# Antibody Fv swaps against a DUF6504 domain-containing protein

The target is a DUF6504 domain-containing protein from Bacillota.

Target sequence: MNKSDKLKVQCREFDQPVFIEIKERVIKVEEILESWHDTGCWWEGESEKVFYRLYCQDGGIREIFQDLSSGQWFLYRIYD

Starting Fv, numbered sequentially along each chain: VH: EVQLVESGGGLVQPGGSLRLSCAASGFTFDDYSMSWVRQAPGKGLEWVSVIFDDGDINYADSVKGRFTISRHNSKNTLYLQMNSLRAEDTAVYYCARIQAIRFVWGQGTTVTVSS VL: DIVMTQSPSFLSASVGDRVTITCRASQGDIGYDLAWYQQKPGKAPKLLIYAAEILDSGVPSRFSGSGSGTEFTLTISSLQPEDFATYYCQQYDDDGRFTFGQGTKLEIK

A model of the two together, with the target as the first chain:
Amino acid sequence: MNKSDKLKVQCREFDQPVFIEIKERVIKVEEILESWHDTGCWWEGESEKVFYRLYCQDGGIREIFQDLSSGQWFLYRIYD
Amino acid sequence: EVQLVESGGGLVQPGGSLRLSCAASGFTFDDYSMSWVRQAPGKGLEWVSVIFDDGDINYADSVKGRFTISRHNSKNTLYLQMNSLRAEDTAVYYCARIQAIRFVWGQGTTVTVSS
Amino acid sequence: DIVMTQSPSFLSASVGDRVTITCRASQGDIGYDLAWYQQKPGKAPKLLIYAAEILDSGVPSRFSGSGSGTEFTLTISSLQPEDFATYYCQQYDDDGRFTFGQGTKLEIK
């Protein structure tokens, strides 16, 4: 995972994202459209991840995930 | 704990130069954007300059061309080179770490530009 | 360049009062890229609120922030003696620049 894909994510209760931080900007999550778990290639040491598809304040849809072993958040996909 | 310690302030004549330093500790210096903010006596806060974690740099119009921000990541140190100083540059200069618009501030160093 | 204008510039209030300070962007929608700081004489500013509405760790719950886009509000629900200070808002724009409001000095009545 490349360093530029890392995110800081502000969460409320039950680790639900409410803001994402991109560079020096904060973007509010207006709605969590979908969330899911992915175990990945656990036989190759890949950790379990929780994915979120987010509708954001700027009208953009983004997918992010949290690596459950490290607790780190990453940007996975941006939709137009 | 995050610590930012500014140094290098002092009295300087108009047209002179001064170099400020900010020693950082308690965080991974390379991962954060850093900024200088100043406050003239009895006045509000004025942003001076930023050096982003990717190396991009910006300046306030009031100091562009006269001030140069830089960082030395292996020394955990932020710098501000101030040239062609003017009386209106007199201020307390704060070093700040930035994350998502949040400034975490040092205690400041005083620069006085006077004849 | 975005100018952040605070209202009021000076405010006299008593302990226990509810205080509201506003901050307005001159142009452009800055979303939630706004922070509030408290500064006491001779001290560095202290972060209170970021992302317009999130309290920094250790900040008393009597402080709250709201707003988005162009107009933002800091509220102190029941003023305490230690809250007499100068308050600043601060924004970040798309051009990679930061600006502060002119400040609001909150004094004891």
């Amino acid at each position: 995972m490349n360093k530029s894909d890392k995110l800081k994510v502000q969460c409320r209760e039950f680790d639900q994202p409410v803001f994402i931080e991109i560079k020096e900007r904060v973007i509010k999550v207006e709605e969590i459209l979908e969330s899911w778990h992915d175990t990945g290639c656990w036989w190759e040491g890949e950790s379990e991840k929780v994915f979120y598809r987010l509708y954001c304040q700027d009208g953009g849809i983004r997918e992010i995930f949290q690596d459950l072993s490290s607790g780190q958040w990453f940007l996975y996909r941006i939709y137009d | 704990e995050v610590q930012l310690v500014e140094s290098g302030g002092g009295l300087v004549q108009p047209g002179g130069s001064l170099r400020l330093s900010c020693a950082a500790s308690g965080f991974t210096f390379d991962d954060y954007s850093m900024s200088w903010v100043r406050q003239a006596p009895g006045k509000g806060l004025e942003w001076v300059s930023v050096i982003f974690d990717d190396g991009d740099i910006n300046y306030a119009d009031s100091v562009k061309g006269r001030f140069t921000i830089s960082r030395h990541n292996s020394k955990n140190t932020l710098y501000l080179q101030m040239n062609s100083l003017r009386a209106e540059d007199t201020a307390v200069y704060y070093c700040a770490r930035i994350q998502a618009i949040r400034f975490v501030w040092g205690q400041g160093t005083t620069v006085t530009v006077s004849s | 360049d975005i100018v952040m204008t605070q209202s009021p510039s000076f405010l006299s209030a008593s302990v226990g009062d509810r205080v509201t300070i506003t901050c307005r962007a001159s142009q452009g929608d800055i979303g939630y890229d706004l922070a509030w700081y408290q500064q006491k004489p001779g001290k560095a500013p202290k972060l209170l609120i970021y992302a317009a509405e999130i309290l920094d760790s250790g900040v008393p719950s009597r402080f709250s922030g709201s707003g988005s886009g162009t107009e933002f509000t800091l509220t102190i629900s029941s003023l305490q003696p230690e809250d007499f200070a100068t308050y600043y808002c601060q924004q970040y724009d798309d051009d990679g620049r930061f600006t502060f409001g002119q400040g609001t000095k909150l004094e004891i009545k």

All structures and binding changes here are computational predictions, not laboratory observations.

## Heavy-chain F52D + light-chain Y32L + A51M

Problem: With these swaps, does the binder hold the target any differently?

Solution: Yes, its predicted hold weakens. Two aromatic rings go and a small alanine grows, but neither design has a reliable pose, so contacts cannot explain the loss. The starting design remains the baseline.

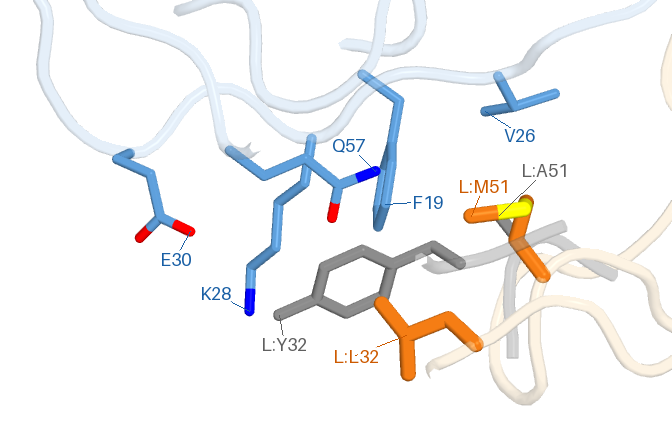
Light-chain Y32L + A51M (old side chains gray, new orange) with target Phe19, Val26 and Lys28 (blue). The close-ups each come from a single predicted structure, whose polar contacts are dashed; the text follows the consensus of the predictions, so the two can differ.

## Light-chain D33N

Problem: Does D33N sacrifice binding strength?

Solution: No, predicted strength improves, and a defined pose emerges. In CDR-L1, Asn33 lies against target Arg25 and Val26 and hydrogen-bonds to the Val26 backbone. Unlike aspartate, asparagine can donate a side-chain hydrogen bond, which probably suits this target strand. This variant becomes the baseline.

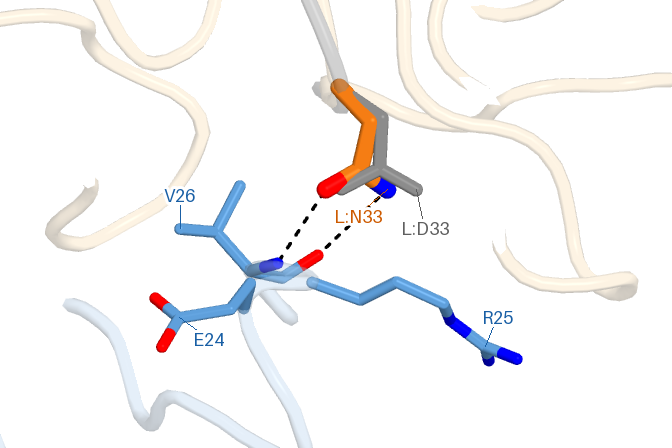
Light-chain D33N with target Glu24, Arg25 and Val26.

## Heavy-chain D56E + I98L + light-chain Y32D

Problem: Is this variant affinity-enhancing, affinity-reducing or affinity-neutral?

Solution: Strongly affinity-reducing, by prediction. In the baseline, heavy-chain Asp56 forms a salt bridge with target Lys23, heavy-chain Ile98 touches target Glu24, and light-chain Tyr32 rests against target Phe19, Lys28 and Gln57. The variant cannot be placed reliably. Aspartate may replace that ring poorly, though its effect is not isolated.

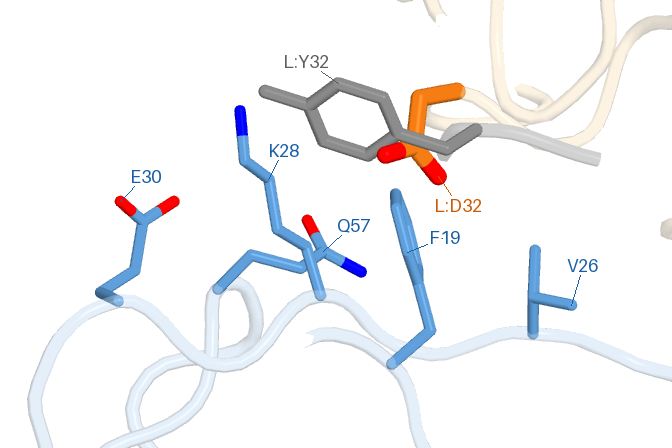
Light-chain Y32D, overlaid on the earlier pose, with target Phe19, Lys28 and Gln57.

## Heavy-chain D31Q + I101F + light-chain Y92D

Problem: Do these swaps alter the binder's hold?

Solution: Yes, the predicted hold loosens, and the pose becomes uncertain. The baseline's heavy-chain Asp31 and Ile101 make backbone hydrogen bonds to target Lys8 and Glu24, respectively. Light-chain Tyr92 bonds to the target's Lys23 backbone and touches its Glu24 and Arg25. Altered bulk or charge could unsettle these loops.

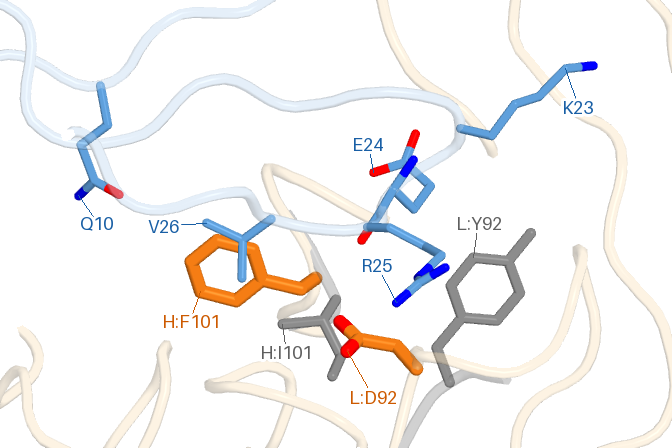
Heavy-chain I101F + light-chain Y92D with target Lys23, Glu24 and Arg25.

## Heavy-chain I98V + I101V + light-chain Y92K

Problem: Does this combination cost binding strength?

Solution: Yes, predicted strength falls sharply, leaving no dependable pose. Both CDR-H3 isoleucines beside target Glu24 shrink, while lysine replaces a ring beside target Arg25. Repulsion between positive charges is one possible contributor.

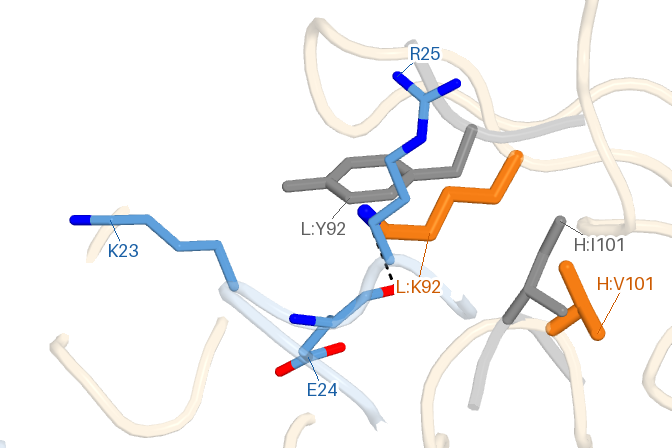
Light-chain Y92K + heavy-chain I101V with target Lys23, Glu24 and Arg25.

## Light-chain Y92S

Problem: Which describes Y92S: affinity-enhancing, affinity-reducing or affinity-neutral?

Solution: Roughly affinity-neutral in the model. This CDR-L3 position trades tyrosine's packing and its bond to target Lys23 for a backbone hydrogen bond to target Arg25, suggesting the ring is dispensable. The swap is not carried forward.

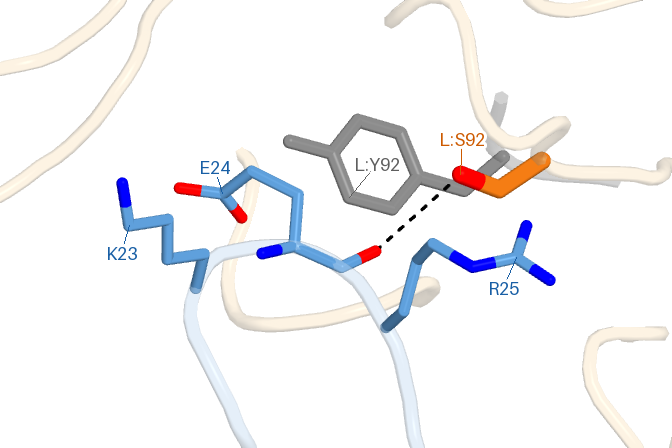
Light-chain Y92S with target Lys23, Glu24 and Arg25.

## Heavy-chain F52D + I101N + light-chain Y32T

Problem: Does this variant hold the target any differently?

Solution: Yes, its computed hold is far weaker, and its placement is unclear. Heavy-chain Phe52 previously lies against target Lys23 and Glu24, where aspartate might repel the glutamate. Heavy-chain position 101 also turns polar, and light-chain Tyr32 loses the ring that meets target Phe19. Any of these could matter.

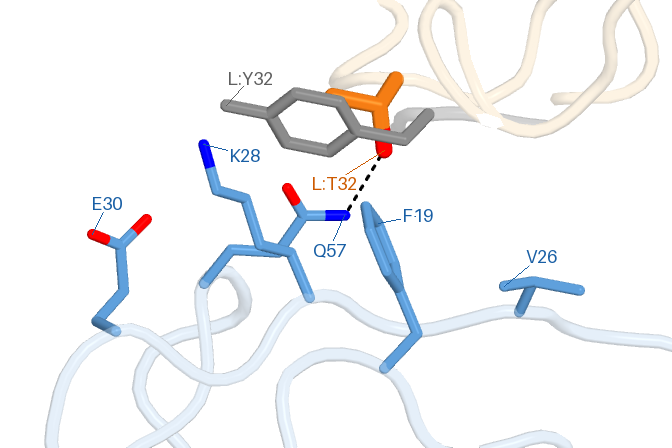
Light-chain Y32T with target Phe19, Lys28 and Gln57.

## Heavy-chain Q99E + A100L + light-chain Y92V

Problem: Do these swaps sacrifice binding strength?

Solution: No, predicted strength improves greatly. In CDR-H3, Gln99 only grazes target Glu21 and Glu24, whereas Glu99 sits against the oppositely charged target Lys8. Heavy-chain Ala100 contacts those same glutamates; Leu100 keeps the backbone bond to Glu21 and reaches across target Lys8, Val9, Gln10 and Val26, plausibly burying more nonpolar surface. Light-chain Val92 gives up tyrosine's wider contacts but touches target Arg25 and bonds to it through its own backbone.

Elsewhere, heavy-chain Asp31 and Asp53 gain salt bridges to target Lys6 and Lys8, respectively, and heavy-chain Tyr32 meets Lys8. Some heavy-chain contacts with target Lys23 and Glu24 disappear. No swap earns the credit alone, and all three enter the baseline.

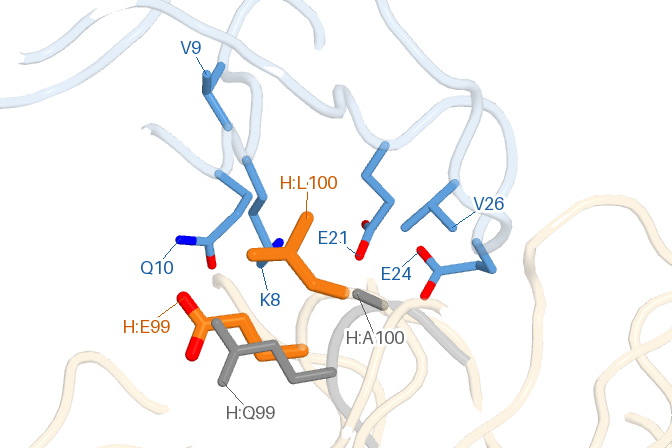
Heavy-chain Q99E + A100L with target Lys8, Val9, Gln10, Glu21 and Val26.

## Light-chain N33D + E53Q + V92D

Problem: Does this set enhance affinity, reduce it or leave it unchanged?

Solution: It greatly reduces predicted affinity, and no trustworthy pose remains. N33D reverses the earlier helpful swap. E53Q neutralizes a CDR-L2 residue that forms salt bridges with target Arg12 and Lys28, and V92D puts charge where valine meets target Arg25. Each may contribute.

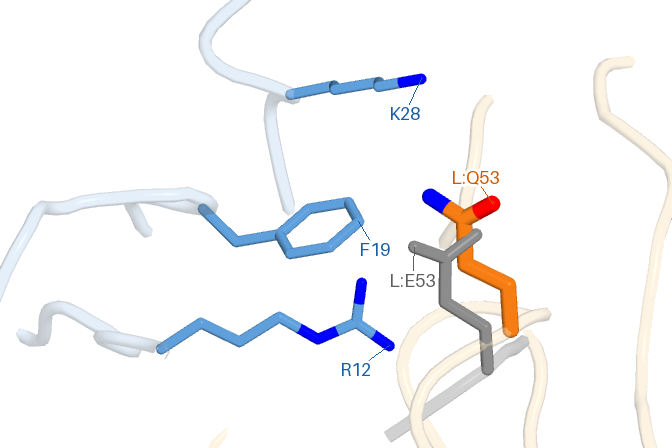
Light-chain E53Q with target Arg12, Phe19 and Lys28.

## Heavy-chain I101S + light-chain N33Q + D94T

Problem: With these swaps in place, does the hold change?

Solution: Yes, the predicted hold is much weaker. Heavy-chain Ser101 bonds to the target's Glu24 backbone but loses isoleucine's packing against target Arg25 and Val26. Light-chain Gln33 retains the Val26 hydrogen bond, Thr94 loses the Arg25 salt bridge, and neighboring Asp93 gains a backbone bond to that arginine. The new hydrogen bonds may not repay the lost nonpolar contact.

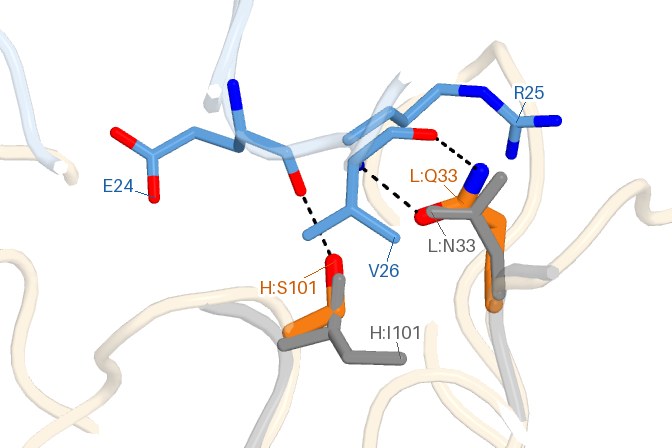
Heavy-chain I101S + light-chain N33Q with target Glu24, Arg25 and Val26.

## Heavy-chain Y32V + L100V + light-chain I54S

Problem: Does this variant give up binding strength?

Solution: Yes, the predicted loss is large, with no settled pose. Every swap shrinks a packing residue: heavy-chain Tyr32 at target Lys8, heavy-chain Leu100 around target Val9, and light-chain Ile54 at target Gln10 and Phe19. The shorter side chains may fail to reach.

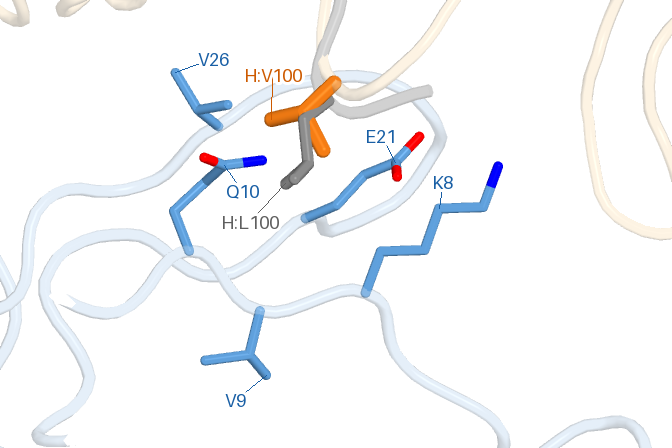
Heavy-chain L100V with target Lys8, Val9, Gln10 and Val26.

## Light-chain Y32F + D93H + D94I

Problem: Is this combination affinity-enhancing, affinity-reducing or affinity-neutral?

Solution: Strongly affinity-reducing in the model. Light-chain Phe32 keeps tyrosine's packing partners, and position 93 still only skims target Arg25. Light-chain Ile94 loses the salt bridge to that arginine. Removing two negative charges nearby may hurt, but the contacts do not fully explain so large a drop.

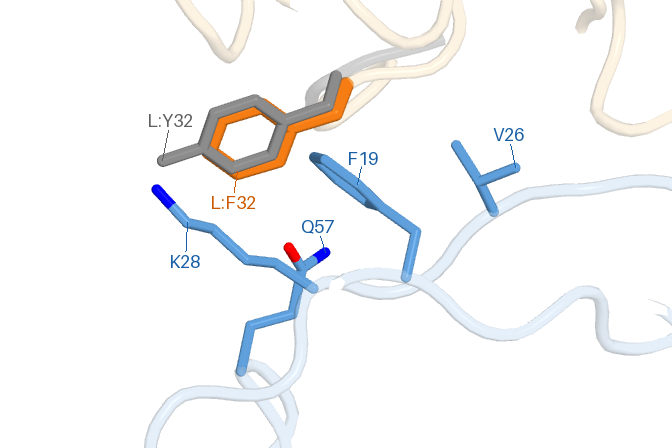
Light-chain Y32F with target Phe19, Lys28 and Gln57.

## Heavy-chain L100I + I101L + light-chain Y32I

Problem: Do these swaps change how the binder holds on?

Solution: Yes, the modelled hold is far poorer, and the pose is unresolved. The CDR-H3 residues that meet target Val26 keep their size but change branching, while the light-chain ring beside target Phe19 disappears. Shape probably matters beyond hydrophobicity alone.

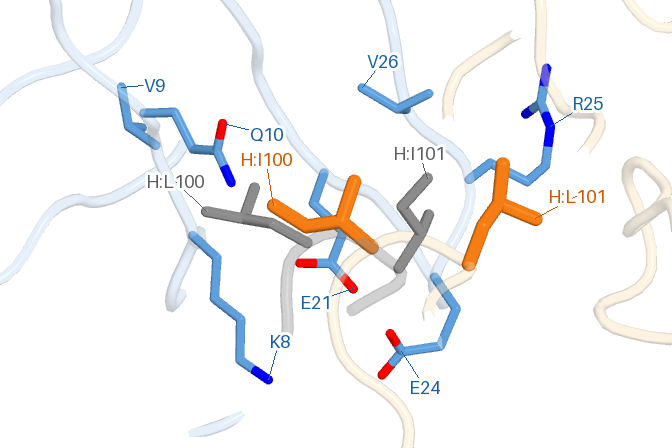
Heavy-chain L100I + I101L with target Val9, Gln10, Arg25 and Val26.

## Light-chain N33V

Problem: Does N33V sacrifice binding strength?

Solution: Yes, predicted strength drops steeply, and the binder has no clear placement. Valine's side chain cannot reproduce asparagine's hydrogen bond to the target's Val26 backbone. This lone swap supports the inference that a neutral hydrogen-bonding group suits the position.

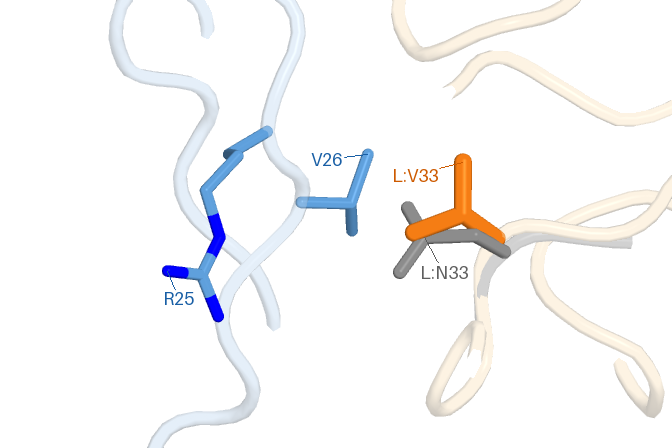
Light-chain N33V with target Arg25 and Val26.

## Light-chain Y50F + D94E + F98Y

Problem: Which category fits this variant: affinity-enhancing, affinity-reducing or affinity-neutral?

Solution: Affinity-enhancing, by prediction. Framework Phe50 still rests against target Gln10 but loses tyrosine's hydrogen bond. Light-chain Glu94 loses the salt bridge and only brushes target Arg25, while light-chain Tyr98 gains a faint contact with target Glu24. Heavy-chain Leu100 adds packing against target Glu21. These contacts do not clearly explain the gain. All three swaps join the baseline.

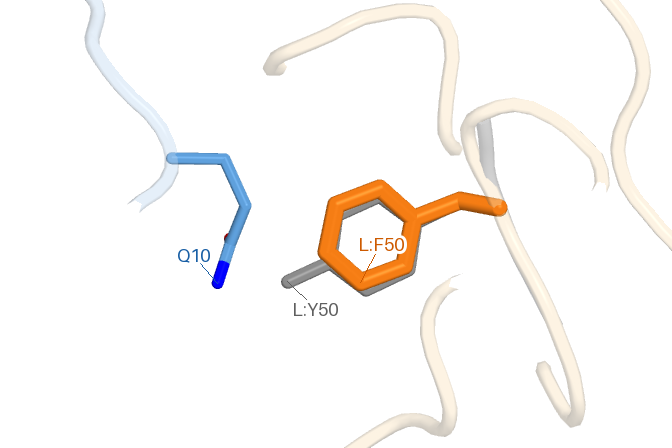
Light-chain Y50F with target Gln10.

## What this target wants from a binder

The best design carries heavy-chain Q99E + A100L and light-chain D33N + Y50F + Y92V + D94E + F98Y. It is predicted to bind far better than the start.

Final sequence: VH: EVQLVESGGGLVQPGGSLRLSCAASGFTFDDYSMSWVRQAPGKGLEWVSVIFDDGDINYADSVKGRFTISRHNSKNTLYLQMNSLRAEDTAVYYCARIELIRFVWGQGTTVTVSS VL: DIVMTQSPSFLSASVGDRVTITCRASQGDIGYNLAWYQQKPGKAPKLLIFAAEILDSGVPSRFSGSGSGTEFTLTISSLQPEDFATYYCQQVDEDGRYTFGQGTKLEIK

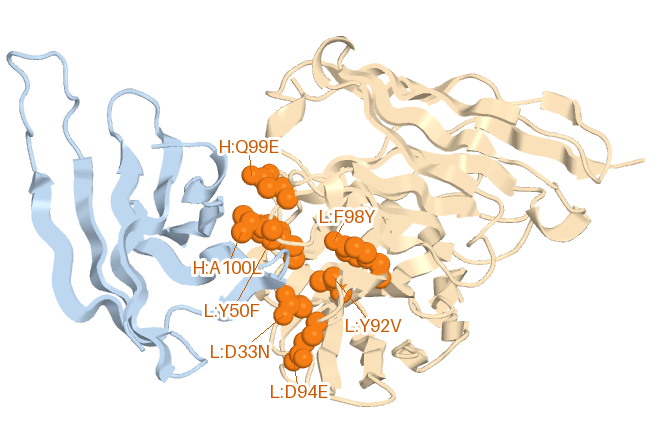
The final complex, with the target pale blue, the binder pale orange and side chains that differ from the start as orange spheres.

The predictions most directly favor asparagine at light-chain 33, bonding to the target's Val26 backbone. Evidence from combined swaps also favors nonpolar heavy-chain Leu100 and Ile101 around target Val26, with aromatic light-chain Tyr32 and aliphatic Ile54 against target Phe19. Acidic residues complement the target's positive charges: light-chain Glu53 pairs with target Arg12 and Lys28, and heavy-chain Asp31, Asp53 and Glu99 meet target Lys6 or Lys8.

Light-chain 92 tolerates small neutral residues, and the salt bridge from light-chain 94 appears dispensable. The predictions disfavor aspartate or valine at light-chain 33, along with combinations that shrink or rebranch the CDR-H3 nonpolar pair, remove the ring at light-chain 32, place charge at light-chain 92, or strip acidic side chains from light-chain 53, 93 and 94.